User: What chemical problem does this site pose for a binder?

Model: The target, an HTH LytTR-type domain-containing protein from Bacillota, presents arginines and lysines interspersed with small nonpolar patches and exposed loop backbone. Burying such polar groups costs them their water, so a binder has to offer something in exchange.

User: These are the sequences.

Target: MLLAQERIDATKQVTNQAFVFSIGSQTFTFDINDIYFVEASKLPHRLSLCTKDGQYEFYGRISELEKKYPMLTRISRACLVNIFNVKEIDFKKRSLYFDSELARNFTLGKAQKIKEKLKESTV

Starting binder, a 67-residue minibinder: QTVDELFEEFVKKNGKVSKKAIEQYEKISDKIEPEDEEKAIKLVKKFFKLYKKTGGKISDEDFLLLN

Here is the predicted structure of the unmutated complex.
């Protein structure tokens, strides 16, 4: 039953979910735990994926990825993050730090969602 | 200036903007593709007018008319 598995997954860090995208005829697969964030690229209709292993660009829409990957948390119109890879949160600056040199900012209206997402993982 | 920055200035200027109004803003802005910033700003300015007209209490019915 999917509901029972979702509750177990919601009380633990995400494991075993693949993040998948294609570039031309090639398909790329990442363990979602290796993803930091995906955001709108400088080019229209393109997204930039930042992982522990590097950065990748592909065609996609943030809203579609948000629906497909509920483990990713939307922090702005242009950015989905894996909140469980965030090491530090500064709520005054509205900054999420994955690393001392790698950060992304969330919008004013996303702070409560971020707090609730973190509570789901620790309860 | 991004639409999110414009909204933050609106919140600061208007004082106590409710959490419901902030959520309403986020719902409409999140539906607009990131590259369509001009469309997002235009819609948010309509949101500001509706907010002022309703005294800061936009009904769910009026909010749906923005979409």
């Amino acid at each position: 039953m999917l509901l029972a598995q979702e509750r177990i997954d919601a009380t633990k860090q995400v494991t075993n979910q693949a993040f998948v995208f294609s570039i031309g005829s090639q398909t790329f697969t990442f363990d979602i735990n290796d993803i930091y964030f995906v955001e709108a690229s400088k080019l229209p209709h393109r997204l930039s994926l930042c992982t522990k292993d590097g950065q990748y660009e592909f065609y996609g829409r943030i809203s579609e990825l948000e629906k497909k990957y509920p483990m990713l948390t939307r922090i702005s119109r242009a950015c989905l993050v894996n909140i469980f890879n965030v090491k530090e949160i500064d709520f005054k600056k509205r900054s999420l730090y994955f690393d001392s040199e790698l950060a992304r900012n969330f919008t004013l209206g996303k702070a409560q969602k971020i707090k609730e997402k973190l509570k789901e993982s620790t309860v | 200036q991004t639409v999110d920055e414009l909204f933050e200035e609106f919140v600061k200027k208007n004082g106590k903007v409710s959490k419901k109004a902030i959520e309403q803003y986020e719902k409409i802005s999140d539906k607009i593709e990131p590259e369509d910033e001009e469309k997002a700003i235009k819609l948010v300015k309509k949101f500001f007018k509706l907010y002022k007209k309703t005294g800061g209490k936009i009904s769910d019915e009026d909010f749906l008319l923005l979409n």

Model: All the structures and effects here are computed predictions of the interface, not measurements. Each candidate edits the binder and is compared with the working design, the best so far.

User: I only want edits that improve binding. Does S29A qualify?

Model: It doesn't; predicted binding is flat. In helix 2, alanine keeps serine's packing and backbone hydrogen bond with target R77, so the hydroxyl seems dispensable. The working design keeps S29.

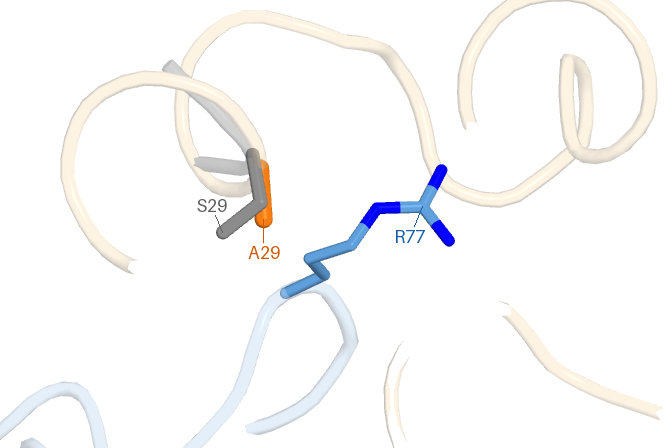
S29A beside target R77, with the old side chain gray, the new one orange and target residues blue. The close-ups each come from a single predicted structure, whose polar contacts are dashed; the discussion ignores those that don't recur across predictions.

User: Does D30E bind less well than the working design?

Model: No, it is predicted to bind better, and is carried forward. This helix 2 acid still packs against target R74 and pairs with K110, though its backbone bond to R74 goes. Binder E33 gains a hydrogen bond to target S63 while binder E26 loses some of its own, so the contacts give no clear reason.

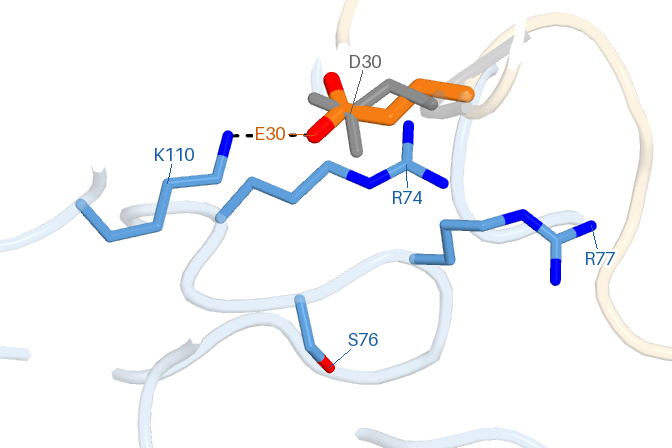
D30E with target R74, S76, R77 and K110.

User: What does E37D do to the strength of the complex?

Model: It strengthens it in the prediction, and joins D30E in the working design. The shorter helix 3 acid loses its salt bridge to target R77. However, binder E26 now hydrogen-bonds to target T107 and the L108 backbone, and binder E23 meets target G109, which may outweigh the loss.

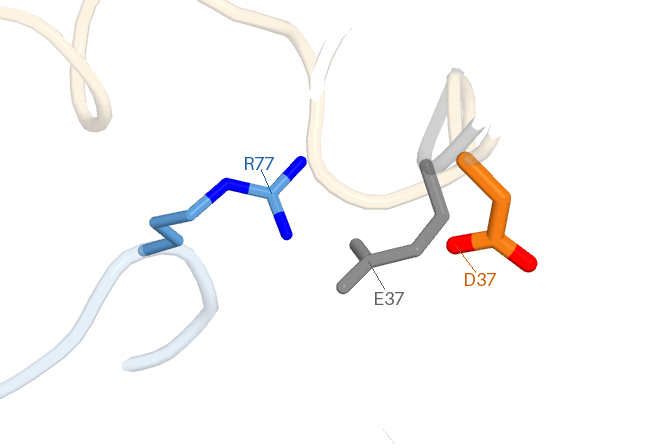
E37D near target R77.

User: Would D4R, I22F and E30Q together bind weaker or stronger?

Model: Far weaker, by prediction, with no dependable binding pose. D4 in helix 1 only grazes the target, but in helix 2, I22 rests on target L108 and E30 pairs with K110. Added positive charge and bulk could both hurt; their effects can't be separated.

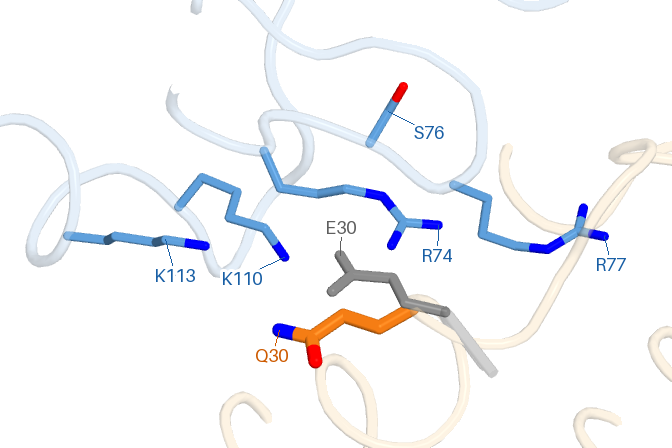
E30Q, overlaid on the earlier pose, with target R74, R77 and K110.

User: Does binding get worse or better with E23A, S29D and E33L?

Model: Much worse, the prediction says, and the binder's placement becomes uncertain. E23 and S29 in helix 2 touch target G109 and R77, respectively. E33, in the following loop, has a salt bridge to target R61 that leucine cannot make, though that is only one possible cause.

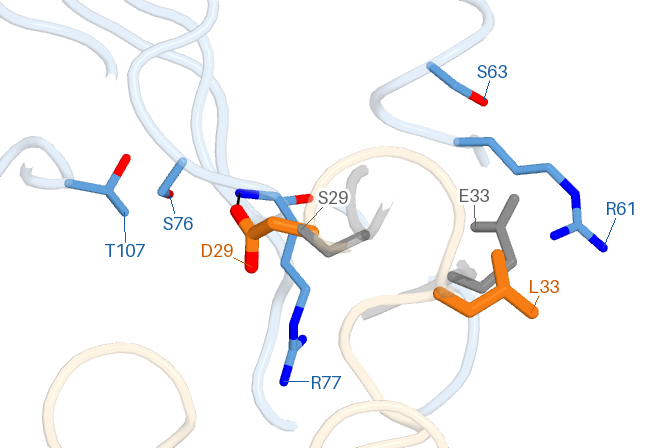
S29D and E33L with target R61, S63 and R77.

User: Do V11I, E30D and E33Y qualify as an improvement?

Model: They don't; predicted binding falls sharply, leaving no reliable pose. V11 in helix 1 sits against target L108. Aspartate at 30 worked in the starting design, so suspicion falls more on the larger isoleucine or on tyrosine removing the charge opposite target R61.

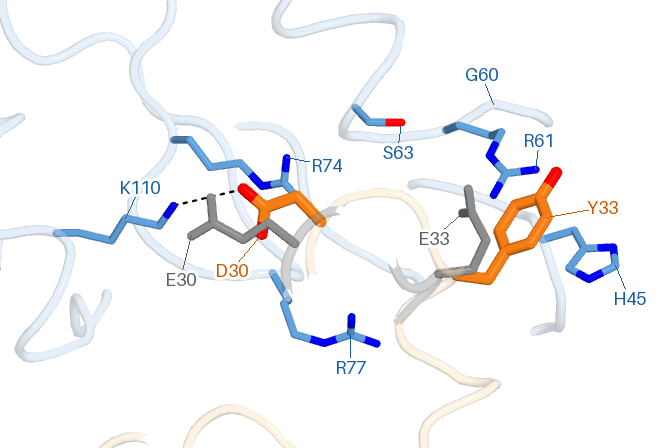
E30D and E33Y with target R61, R74, R77 and K110.

User: Does I58L bind less well?

Model: No, about as well in the model. Neither side chain at this loop position makes lasting contact with the target, and I58 stays.

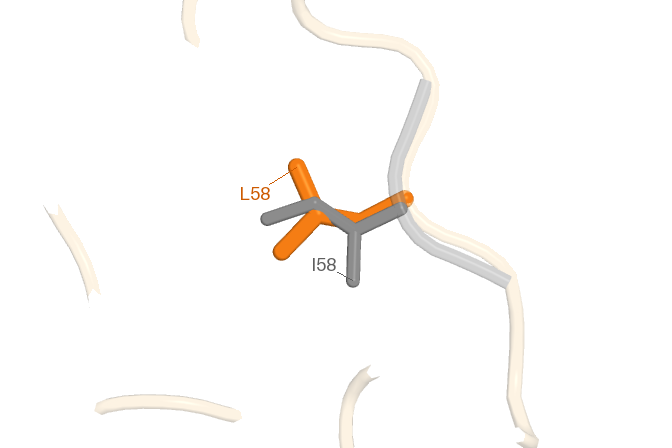
I58L, with no target residue close enough to draw.

User: What does E30W do to the complex?

Model: It is predicted to weaken it. Tryptophan spreads across target R74, S76, R77, T107 and K110, but gives up the K110 salt bridge, and binder E26 loses its hydrogen bonds to target T107 and L108. Broader contact apparently cannot replace those polar pairings.

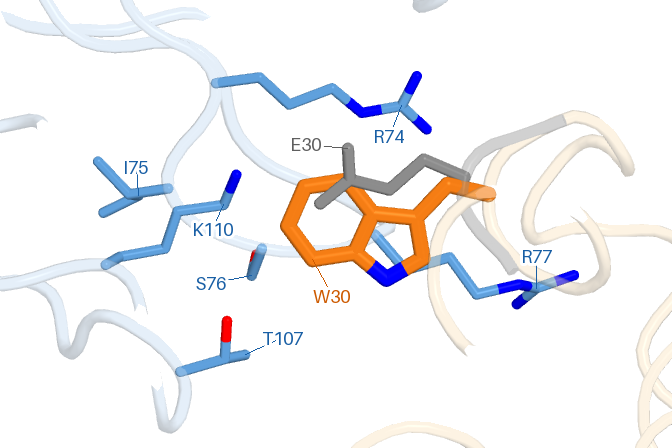
E30W with target R74, S76, R77, T107 and K110.

User: Weaker or stronger with E23H, P34W and E35Q?

Model: Far weaker, as modelled, without a trustworthy pose. E23 touches target G109, while in the loop P34 fits against target A40 and A78, and E35 hydrogen-bonds to target H45. Tryptophan may overfill proline's place, but it isn't tested alone.

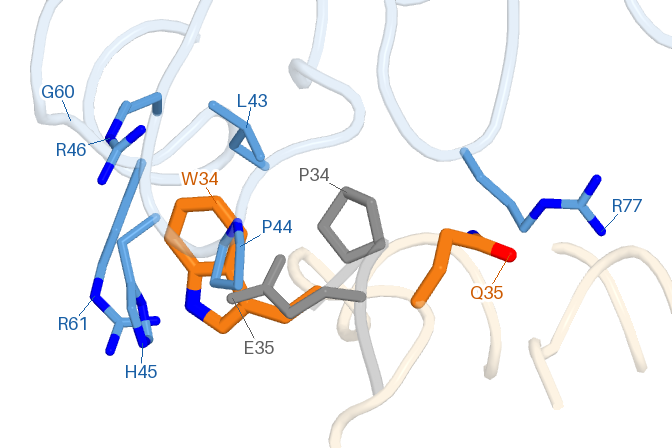
P34W and E35Q with target P44, H45, R61 and R77.

User: Worse or better with E26Q, I32F and P34E?

Model: Predicted binding is much worse, and no pose is secure. Glutamine removes the helix 2 charge that pairs with target K110, phenylalanine enlarges a loop residue that only brushes target R77, and glutamate brings charge to proline's nonpolar contact. Any could contribute.

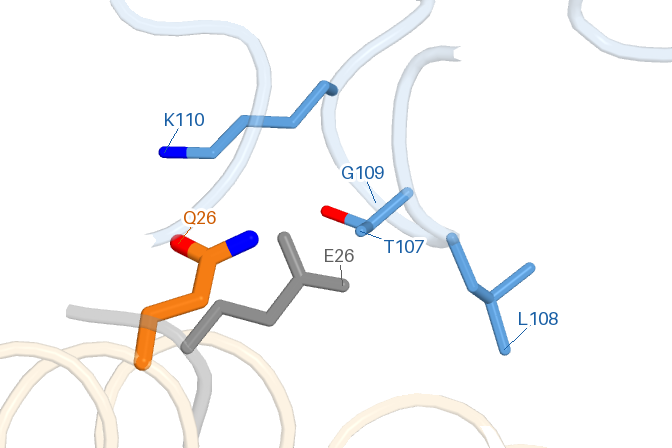
E26Q with target T107, L108, G109 and K110.

User: Do E23Y, E30R and P34S make the cut?

Model: No; predicted binding drops steeply, with no convincing placement. Arginine puts a positive charge where E30 faces target R74 and K110, so repulsion is plausible. But the candidate also adds bulk near target G109 and removes the loop's proline.

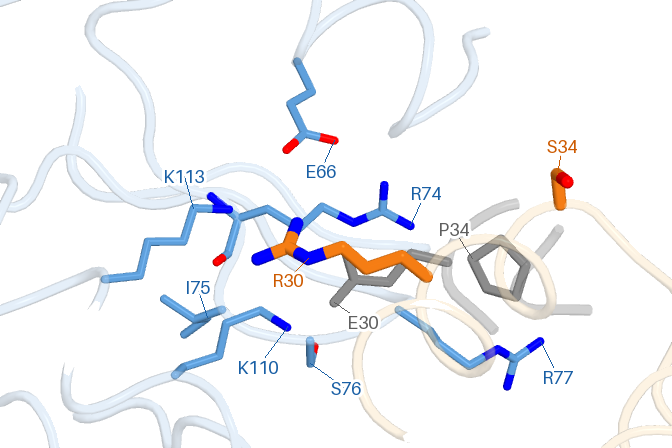
E30R and P34S, overlaid on the earlier pose, with target R74, R77 and K110.

User: Does the candidate with V3A, E30D and D37E bind less well?

Model: No, it is predicted to bind better, and becomes the working design. D30 keeps the salt bridge to target K110, and E37 restores the one to R77. Binder P34 gains packing and a backbone bond with target R77 as binder S29 loses them. Position 3, in helix 1, has no steady contact before or after. Both earlier edits are now undone, leaving only V3A.

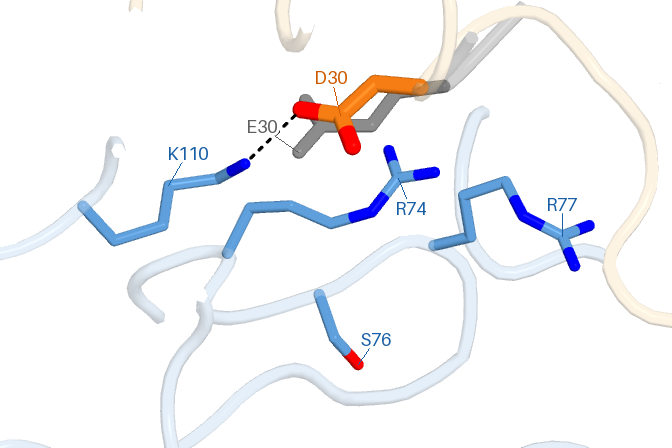
E30D with target R74, S76, R77 and K110.

User: What do D4Q, E35L and E37W do to the complex?

Model: Nothing notable to its predicted strength, so they are not kept. Q4 settles against target T107, and L35 extends the loop's contact from target P44 to L43, while W37 forfeits the R77 salt bridge. Gains and losses may cancel.

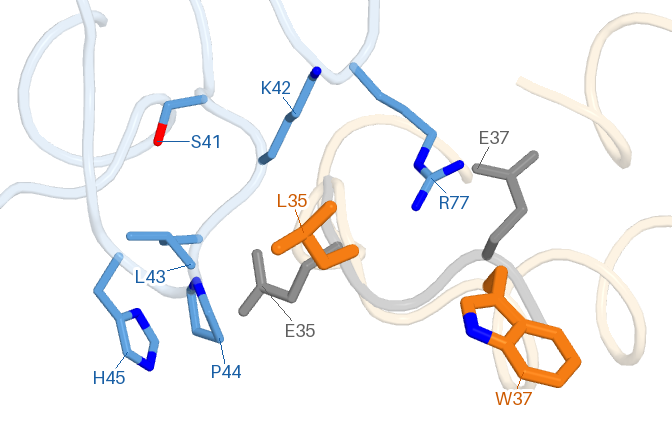
E35L and E37W with target L43, P44 and R77.

User: Would E26F, E33R and A40V bind weaker or stronger?

Model: Far weaker is the prediction, with the pose unresolved. Phenylalanine cannot make E26's side-chain hydrogen bonds, and arginine reverses the charge facing target R61. Binder A40, in helix 3, hardly reaches target R77. The lost acids are likelier causes, though neither is isolated.

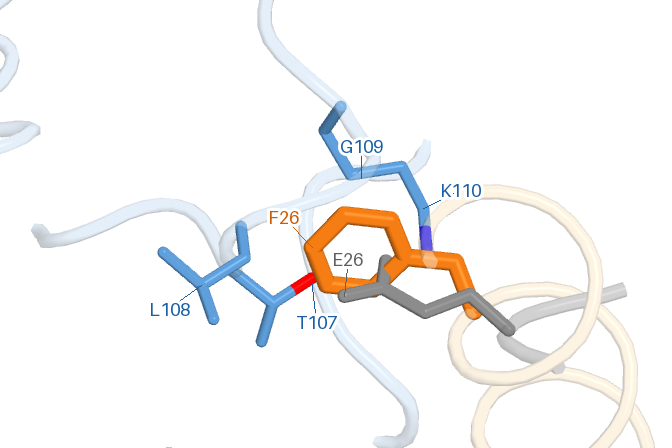
E26F, overlaid on the earlier pose, with target T107, L108, G109 and K110.

User: Worse or better with E26T alone?

Model: Worse, by prediction. Glutamate hydrogen-bonds to target T107 and the backbone of L108 and G109, and forms a salt bridge with K110. Threonine merely rests against G109 and K110, suggesting that this spot needs glutamate's reach and charge.

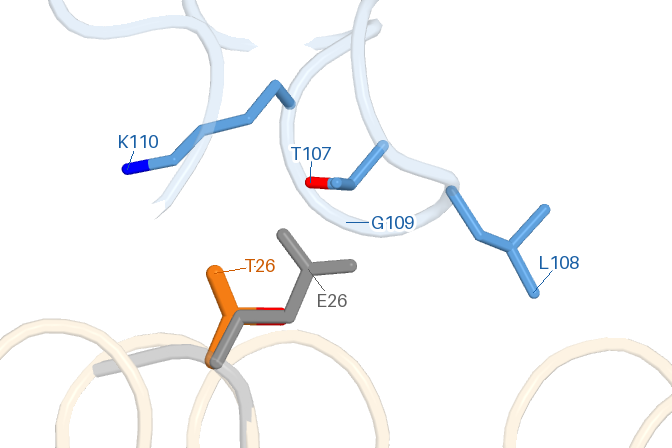
E26T with target T107, L108, G109 and K110.

User: Does D36L qualify as a gain?

Model: It doesn't; computed binding is level, and D36 stays. Both side chains at this loop position only skim target R77. A new contact between binder K19 and target Q112 brings no evident benefit.

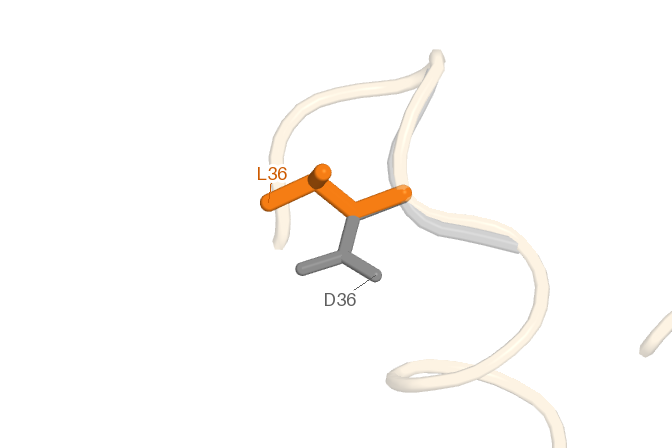
D36L, with no target residue close enough to draw.

User: Do E8Q, D30E and E37P bind less well?

Model: Yes, less well in the prediction. In helix 1, Q8 still touches target L108 but trades the R94 salt bridge for a hydrogen bond. E30 keeps its pairing with target K110. P37 loses the bridge to target R77, and binder P34 loses its hold there too. Weaker charge pairing may be responsible, though no edit can be singled out.

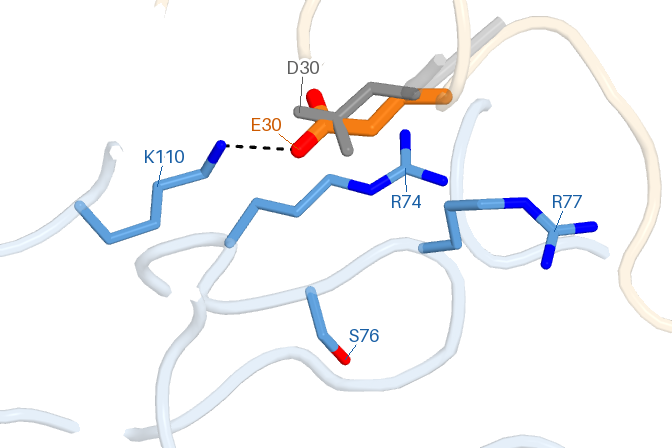
D30E with target R74, S76, R77 and K110.

User: Which design comes out best?

Model: The starting design with only V3A: QTADELFEEFVKKNGKVSKKAIEQYEKISDKIEPEDEEKAIKLVKKFFKLYKKTGGKISDEDFLLLN

Its predicted binding is far better than the start's, with a confidently modelled interface. The original V3 touches target R77 and A3 makes no steady contact, so the contacts don't explain the size of the gain.

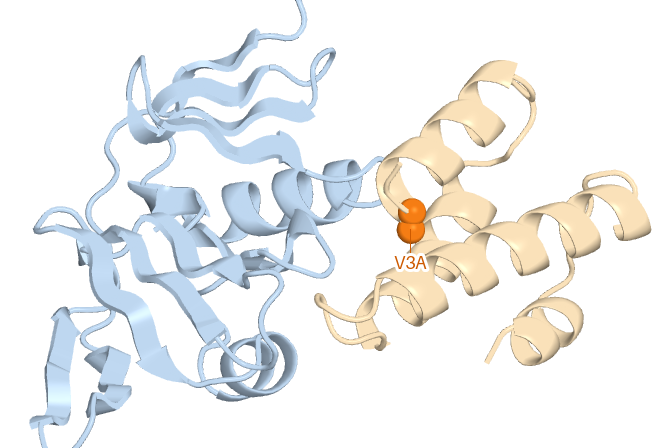
The final complex, with the target pale blue, the binder pale orange and the changed side chain, V3A, as orange spheres.

User: So what does this target want from a binder?

Model: The predictions favor well-placed acids around a compact nonpolar contact. The clearest cases are glutamate at binder 26, engaging the target's T107 to K110 stretch, and an acid of either length at 30, facing target R74 and K110. Binder E8 and E33 pair with target R94 and R61; E37 pairs with R77, but seems more replaceable.

Binder F7, V11 and I22 gather around target L108, and binder P34 fits against target A40, R77 and A78. The predictions favor keeping these, although V11, I22 and P34 are changed only in combinations and F7 not at all. They also favor alanine at 3, and are indifferent to the swaps at 29, 36 and 58. Avoid shortening E26 to threonine or trading the acid at 30 for bulk, and be wary of combinations that add positive charge or replace E33 or P34.